Mutating a nanobody against a DUF2203 domain-containing protein

The target, a DUF2203 domain-containing protein from the FCB group: MKYLHEKHFTIEEAKSLVEQIKPLVARMIELKRILDLKGYDIYQHRYFTGSPNGEKNYPPEVEELVGLIEEIENMGVLVKGIEQGLIDFPHIRQNGQEVYLCWMYGESSINYWHTISEGFMGRKPIEEI

The starting nanobody, numbered sequentially: QVQLVESGGGLVQAGDSLRLACAASGINFKLAAMGWFRQAPGKEREYIARIGAGNGRTYYADSVKGRYTISRDNAKNTAYLQMNSLKPEDTANYYCAAALFSSSLLLESDYDYWGQGTQVTVSS

A model of the two together, with the target as the first chain:
């Protein structure tokens, strides 16, 4: 069966990696907050006040944010929500189905999963995996 | 307002090369993952390549591995698809797509913005 992702995590691998990425995710969330306080729209590369200031350079905080996202995603995980710190881990269930283990910053461990199509709104307890 | 505009399509012969470009505006391009899809007449849209945010990791569908190269120029807000050794079966409308939140997913539903497409026709 062909899968969308080349890399997949066991539940234990994902739990271990959560501990490694927590500082990176915390910094990612902080950078988003800093950019919000500056009135900067990270999605449209403009300031909330509506006037372009003529500057095409990215703020330094955007450069760092991009680097963090690259670092996290190079580990084979998915950043699904920057300000929430929402991370998905590709996983293959015992029945062969490709799904995501799901972690949001502040949660103690990997306690949820969801199908690829349902996303975060369709989260199920890890006991049902 | 977000716009993705593809260019570089055309009619070529088997074995030729083409380079497609996707110019983006209204989006924080450096923070976006960029993808290319194609749709041949009467077929479903097919994922072909993607490149992550920044100068991120590239991925390719098996059907184009070794023949296509995706790249990006963040200073020009442009993604590229270099297509080599073209075959008649590569004939399709080629679409550029962008995903904010740096999704690595390969599904159409993971992309937030789409271009209108550029036609590539490869004659035998």
């Amino acid at each position: 069966m062909k899968y969308l992702h080349e890399k997949h995590f066991t539940i234990e691998e994902a739990k271990s990696l959560v501990e490694q990425i927590k500082p990176l995710v915390a910094r990612m969330i902080e950078l988003k907050r800093i950019l919000d306080l500056k009135g900067y729209d990270i999605y449209q590369h403009r300031y909330f006040t509506g006037s372009p200031n003529g500057e095409k350079n990215y703020p330094p905080e955007v450069e760092e944010l991009v680097g963090l996202i690259e670092e996290i995603e190079n580990m084979g995980v998915l950043v699904k929500g920057i300000e929430q710190g929402l991370i998905d881990f590709p996983h293959i269930r015992q029945n062969g189905q490709e799904v995501y283990l799901c972690w949001m910053y502040g949660e103690s461990s990997i306690n949820y999963w969801h199908t690829i199509s349902e996303g975060f709104m369709g989260r199920k307890p890890i006991e049902e995996i | 307002q977000v716009q993705l505009v593809e260019s570089g399509g055309g009619l070529v012969q088997a074995g030729d090369s083409l380079r497609l470009a996707c110019a983006a505006s209204g989006i924080n391009f450096k923070l976006a993952a960029m993808g290319w899809f194609r749709q041949a007449p009467g077929k479903e849209r097919e994922y072909i390549a993607r490149i992550g945010a920044g100068n991120g990791r590239t991925y390719y569908a098996d059907s184009v591995k070794g023949r296509y190269t995706i790249s990006r120029d963040n200073a020009k807000n442009t993604a590229y698809l270099q297509m080599n050794s073209l075959k008649p079966e590569d004939t399709a409308n080629y679409y550029c797509a962008a995903a904010l939140f740096s999704s690595s997913l390969l599904l159409e539903s993971d992309y937030d913005y789409w271009g209108q497409g550029t036609q590539v026709t490869v004659s035998s």

All structures and effects on binding here came from computation, not experiment.

In step 1, the Asn28Arg/Ala53Gly variant showed reduced predicted binding. The binder's Asn28, in CDR1, had hydrogen-bonded to the target's Tyr40 and the backbones of Ile42 and Tyr43, while Ala53 in CDR2 only grazed Val66 and Glu70. The variant could not be placed reliably. A long arginine may not reproduce asparagine's short-range bonds, though the flexible glycine could also have contributed. The starting sequence remained the working design.

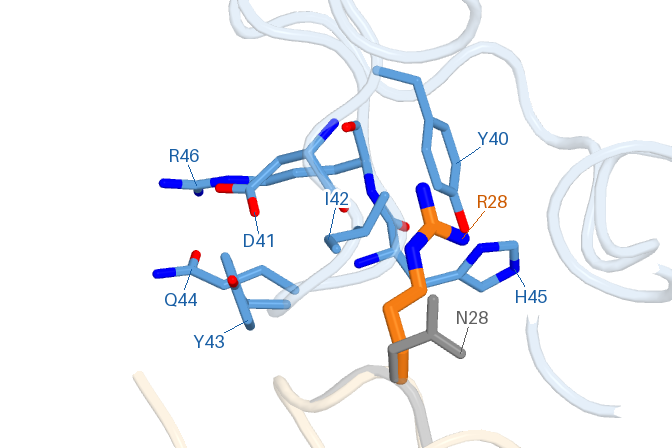
Asn28Arg overlaid on the earlier pose near target Tyr40, Ile42 and Tyr43, with the old side chain gray, the new one orange and target residues blue. Throughout, dashed lines are the polar contacts of just the one model drawn; the text counts only contacts that most of the models share.

In step 2, Phe29Ser/Leu31Pro/Phe101Met seemed to diminish predicted affinity sharply and was dropped. The binder's Phe29 had hardly reached target Tyr58, but Leu31 had rested on Leu65, and Phe101 in CDR3 on Tyr43 and Ile82. No dependable pose emerged. Losing aromatic rings and forcing proline into CDR1 were both plausible causes.

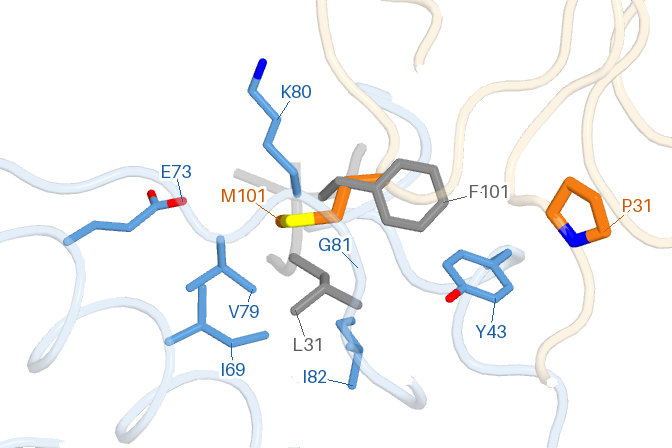
Phe101Met and Leu31Pro, with target Tyr43, Ile69 and Ile82.

After Gly26Phe/Leu100Phe in step 3, the computed affinity was about the same. Binder position 26 still only brushed the target's Tyr43 and Gln44, and Phe100 leaned on Tyr43 as leucine had. The pose shifted, bringing the binder's Phe101 against target Lys80, but the new rings found no new partners. Neither was kept.

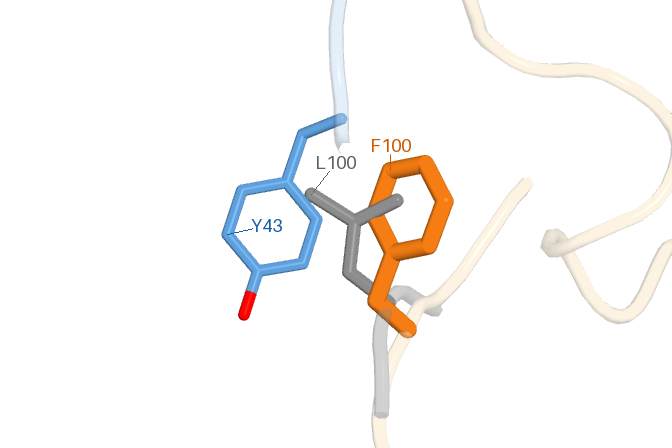
Leu100Phe beside target Tyr43.

Step 4 tested Leu105Trp, and the predicted verdict was neutral. This CDR3 side chain moved from the target's Lys80 to Leu78. Nearby, the binder's Leu106 gained target Ile116 while Leu107 lost Leu4. It looked like an even trade, and leucine stayed.

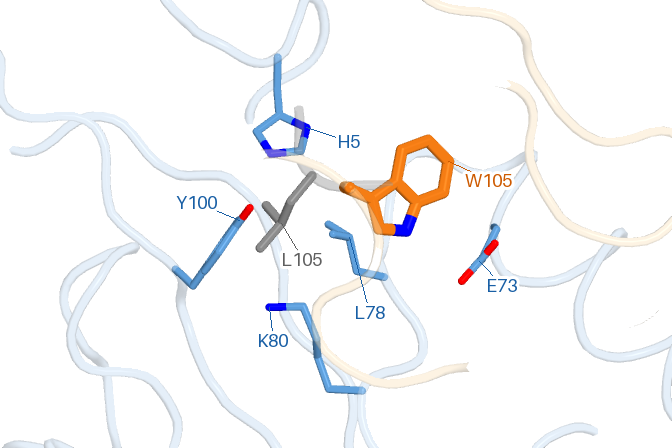
Leu105Trp with target Leu78 and Lys80.

Step 5 changed the binder by Asn28Arg/Leu106Val, and modelled binding was impaired. Arginine again displaced the asparagine bonded to the target's Tyr40 loop, and valine shortened a side chain that had touched target Leu4. The pose was uncertain and the pair was discarded. Arg28 was shared with step 1, making it a suspect, though it was never tested alone.

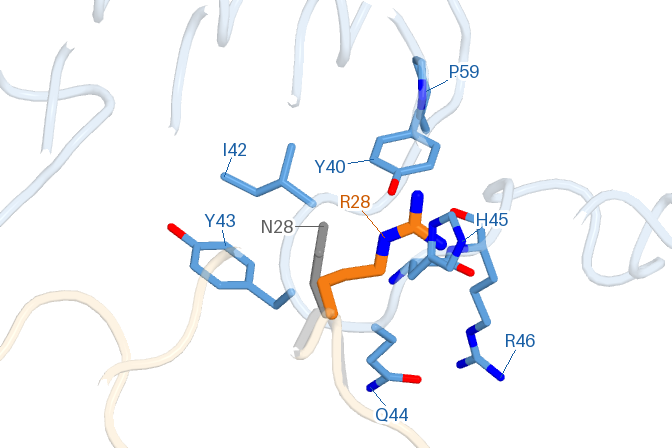
Asn28Arg superimposed on the earlier pose, near target Tyr40, Ile42 and His45.

In step 6, the Leu105Phe variant showed essentially unchanged predicted binding. The ring gave up leucine's contact with target Lys80 without finding a stable replacement, and the binder's Leu107 left target Leu4. Together with step 4, this suggested that position 105 contributed little. The working design did not change.

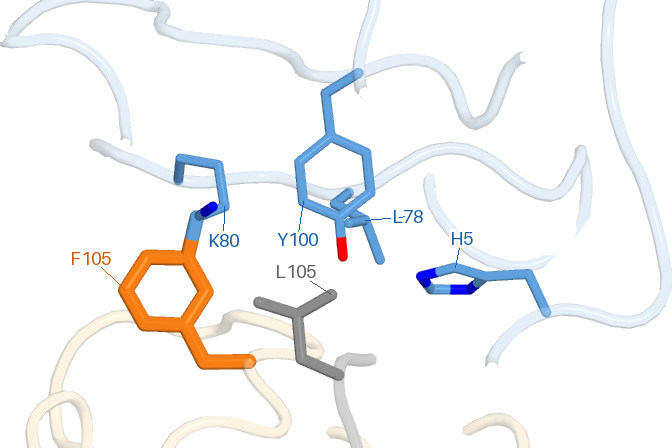
Leu105Phe near target Leu78 and Lys80.

In step 7, Gly54Val seemed to enhance predicted affinity greatly. The CDR2 glycine had only skimmed the target's Val66 and Glu70. Valine settled against Val66 and Gly67, and its backbone hydrogen-bonded to Glu70. A glycine in a helix leaves an opening on the surface, and a compact hydrophobic side chain probably suited the one at target Gly67.

Elsewhere, the binder's Leu31 gained contact with target Glu63, Asn55 came against Glu70, and the Ser104 backbone bonded to Glu73, although Asn28 lost His45. This single mutation apparently seated several loops better along the helix, and the variant became the working design.

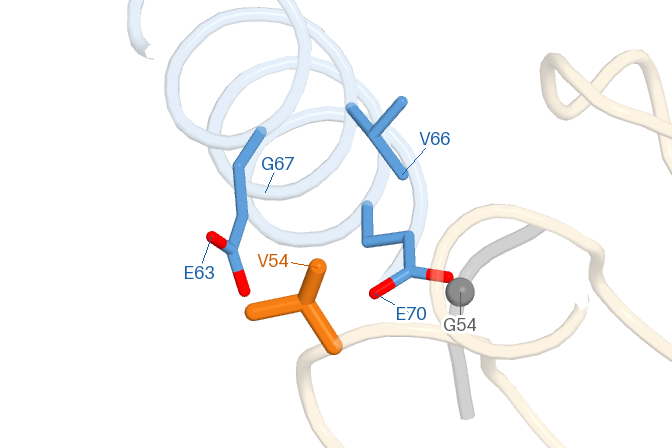
Gly54Val with target Val66, Gly67 and Glu70.

After Leu31Tyr/Arg57Ile in step 8, the computed affinity was lower. The binder's Tyr31 kept leucine's contacts with target Tyr58, Val62 and Glu63 and added a hydrogen bond to Glu63, but the salt bridge from binder Lys30 to that glutamate disappeared. In CDR2, Arg57 had lain against target Asn74 and hydrogen-bonded to it, which isoleucine's side chain cannot do. The polar losses may have outweighed the new bond, and both mutations were dropped.

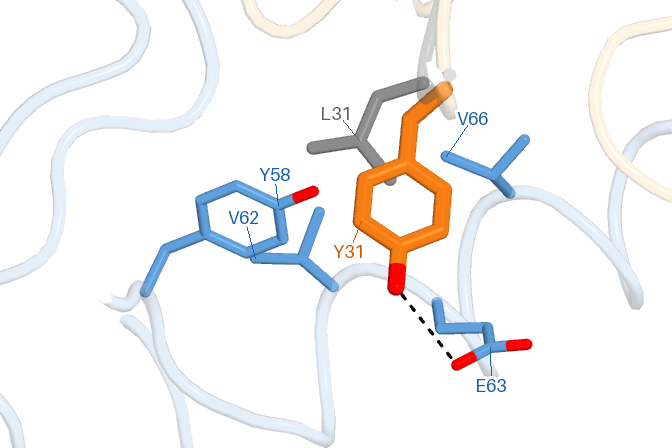
Leu31Tyr among target Tyr58, Val62 and Glu63.

Step 9 tested Leu31Phe, with a neutral verdict for predicted binding. The ring kept the same target neighbors and added Val66, while the binder's Lys30 again lost its salt bridge to Glu63. Since that loss came with no net penalty here, Arg57Ile looked the likelier problem in step 8, though tyrosine's hydroxyl was not ruled out. Leucine was retained.

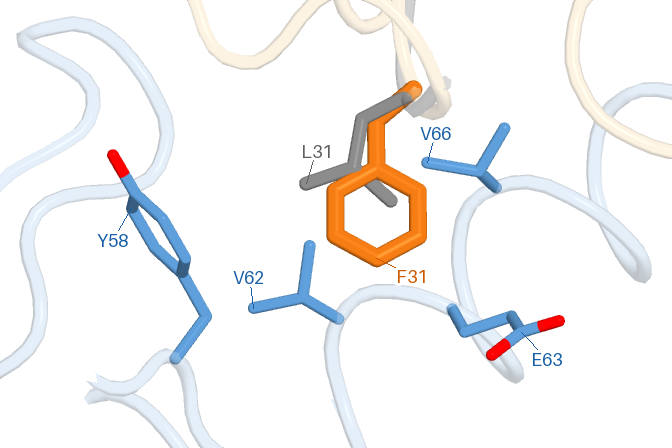
Leu31Phe with target Tyr58, Val62, Glu63 and Val66.

In step 10 the binder received Arg57Lys/Leu100Glu/Ser102Glu, and a large impairment of modelled binding followed. Its Arg57 had bonded to target Asn74, Leu100 had by now been resting on His45, and Ser102 had sat at the edge of Glu73. The variant had no trustworthy pose and was rejected. Adding negative charge opposite a helix bearing Glu70 and Glu73 could well have caused repulsion, but the mutations were not separated.

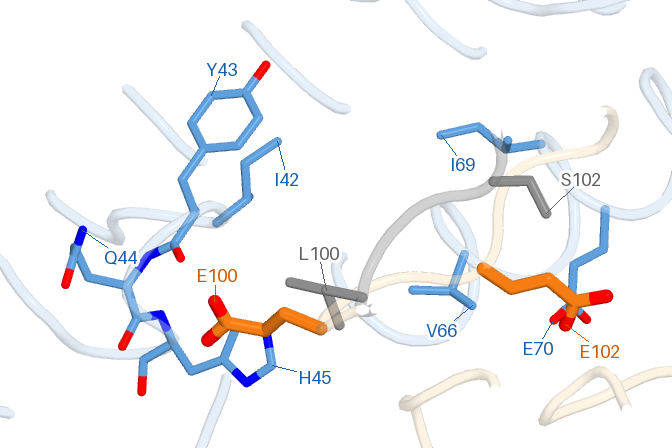
Leu100Glu and Ser102Glu laid over the earlier pose, with target His45, Ile69 and Glu70.

In step 11, the Gly52Arg/Asn55Ser variant showed improved predicted binding. In CDR2, Gly52 had made only glancing contact with target Glu70, whereas arginine lay along it and formed a salt bridge with Glu73. Ser55 preserved the backbone bond to Glu70 and added another hydrogen bond to it. Both changes plausibly complemented the acidic surface, even though the binder's Ser104 lost its hold on target Glu73 and Leu78. The pair entered the working design.

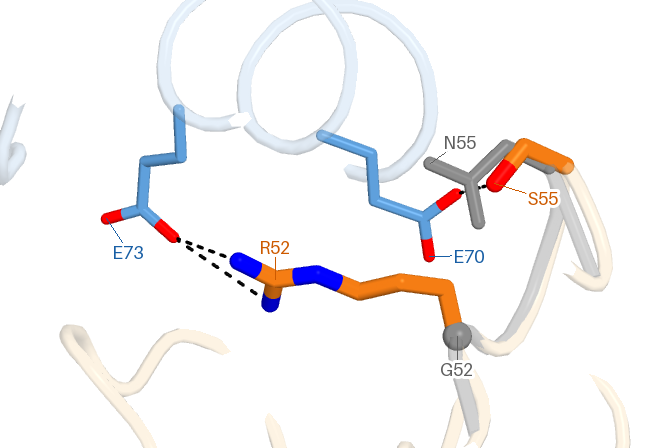
Asn55Ser and Gly52Arg facing target Glu70 and Glu73.

In step 12, Arg52Asn/Leu100Phe/Leu106Ile seemed to enhance predicted affinity, and all three were carried forward. The binder's Asn52 stayed against target Glu70 without the salt bridge to Glu73, and the Ser104 backbone regained its bond to Glu73. Phe100 and Ile106 kept their predecessors' target partners, His45 and Leu4. The smaller asparagine may have given CDR3 room to return, but no mutation could be credited individually. The salt bridge, at least, was dispensable in this combination.

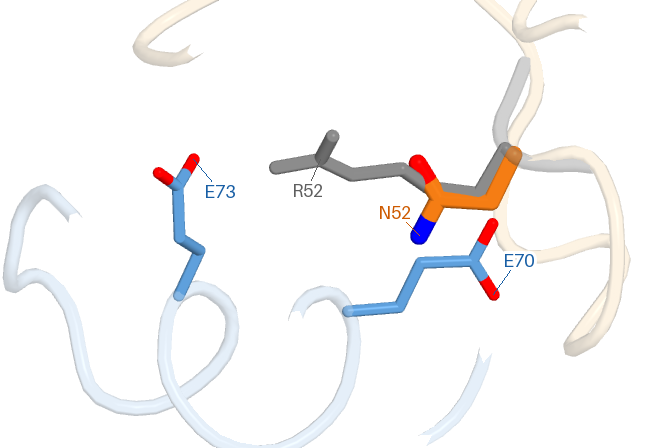
Arg52Asn beside target Glu70 and Glu73.

After Phe100Pro/Ser104Phe in step 13, the computed affinity was far lower, so the working design stood. The binder's Pro100 still touched target His45 and added a backbone hydrogen bond to it. Phe104 kept the bond to Glu73 and reached His5 and Leu78. The only listed loss was between binder Phe101 and target Val62, so the contacts did not explain the size of the drop. Proline or the bulky ring may have strained CDR3.

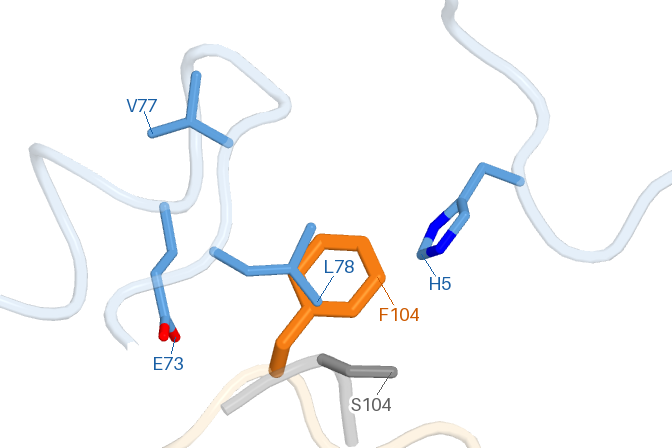
Ser104Phe with target His5, Glu73 and Leu78.

Step 14 tested Tyr59Gln/Phe101Gln/Ser104Gln, and the predicted verdict was a heavy loss. The binder's Tyr59 had hydrogen-bonded to target Asn74, and the Ser104 backbone to Glu73. Phe101 had been nestled among the target's Ile42, Val62, Leu65, Val66, Ile69 and Ile82. The variant, which was not kept, gave no convincing pose. A polar amide in that hydrophobic pocket was the most obvious mismatch, although the other glutamines may have shared the blame.

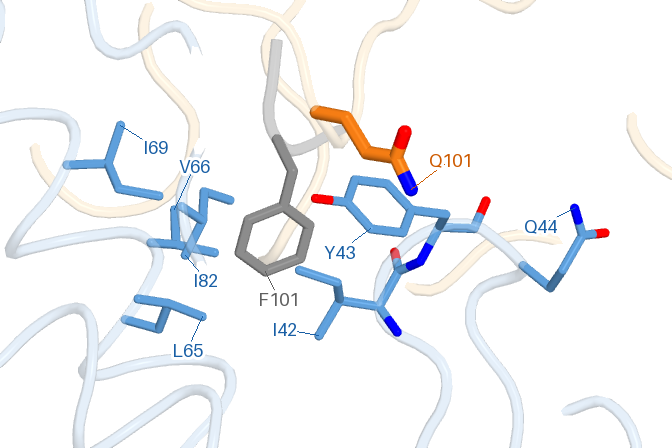
Phe101Gln placed on the earlier pose, among target Ile42, Leu65, Val66, Ile69 and Ile82.

Step 15 introduced Tyr59Trp/Ser103Asn/Leu107Ile, which impaired modelled binding. The binder's Trp59 lost tyrosine's hydrogen bond to target Asn74. Ser103 had bonded to both Glu73 and the Val79 backbone of the target, whereas asparagine kept the Val79 bond and turned toward Leu78 and Lys80. Position 107 remained marginal to target Leu4. The binder's Ser104 also released Glu73, and a new bond from Lys30 to target Tyr58 apparently did not compensate. The set was discarded.

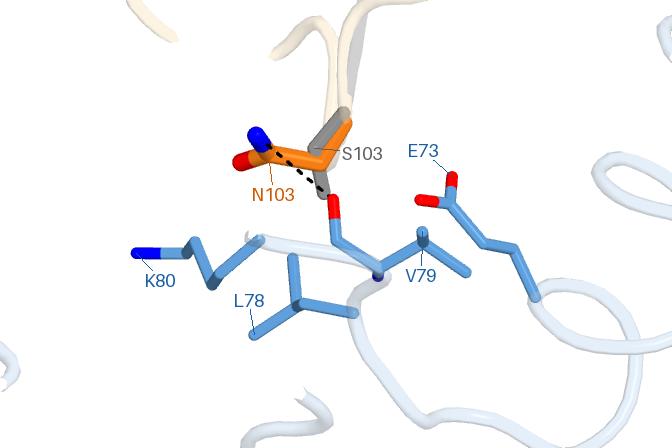
Ser103Asn with target Glu73, Leu78, Val79 and Lys80.

In step 16, the Leu31Met/Ser103Phe variant showed reduced predicted binding and was not adopted. The binder's Met31 kept leucine's contacts and added target Val66, as phenylalanine had done harmlessly in step 9. Phe103 pressed against target Ile69 and Glu73 but lost both of serine's hydrogen bonds. That made position 103 the likelier cause, consistent with step 15.

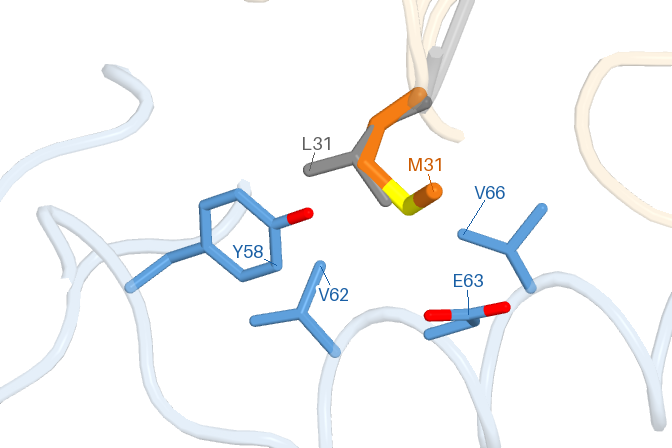
Leu31Met with target Tyr58, Val62, Glu63 and Val66.

The best design overall came from step 12 and differed from the start by Gly52Asn/Gly54Val/Asn55Ser/Leu100Phe/Leu106Ile. Its predicted binding was far better than the start's, and its interface was modelled with confidence.

Its sequence: QVQLVESGGGLVQAGDSLRLACAASGINFKLAAMGWFRQAPGKEREYIARINAVSGRTYYADSVKGRYTISRDNAKNTAYLQMNSLKPEDTANYYCAAAFFSSSLILESDYDYWGQGTQVTVSS

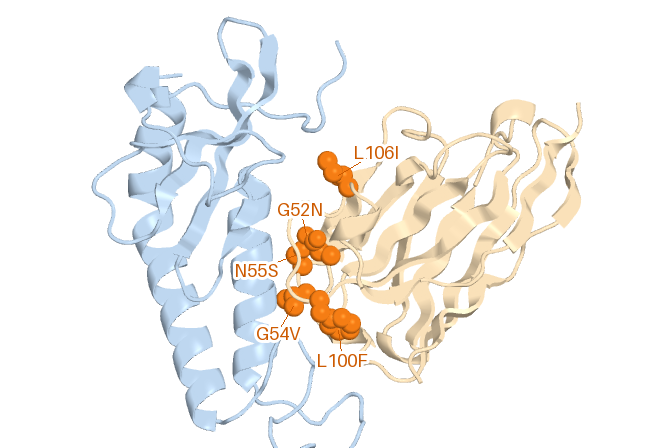
The whole final complex, with the target pale blue, the binder pale orange and side chains that differ from the start as orange spheres.

Against this target, the predictions favor a binder that grips the helix from Val62 to Asn74 with both hydrophobic and hydrogen-bonding groups. The clearest evidence is for a compact hydrophobic side chain at binder position 54, where valine covers target Val66 and Gly67. The binder's Phe101 fills the neighboring hydrophobic pocket, and Phe100 and Ile106 add contacts with target His45 and Leu4.

The polar side of the helix appears to want hydrogen-bond donors. The backbone of binder residues 53 to 55 and the Ser55 hydroxyl meet target Glu70, with Asn52 alongside. The binder's Ser103 and Ser104 backbone engage Glu73, and its Arg57 and Tyr59 engage Asn74. Extra bulk at binder positions 31 and 105 brought no predicted benefit.

The predictions argue against acidic residues in CDR3 near the target's glutamates, prolines at binder positions 31 or 100, arginine at 28, and replacing Phe101, Ser103, Ser104, Arg57 or Tyr59. These warnings all rest on combined mutations, so each is less certain than the preference for Val54.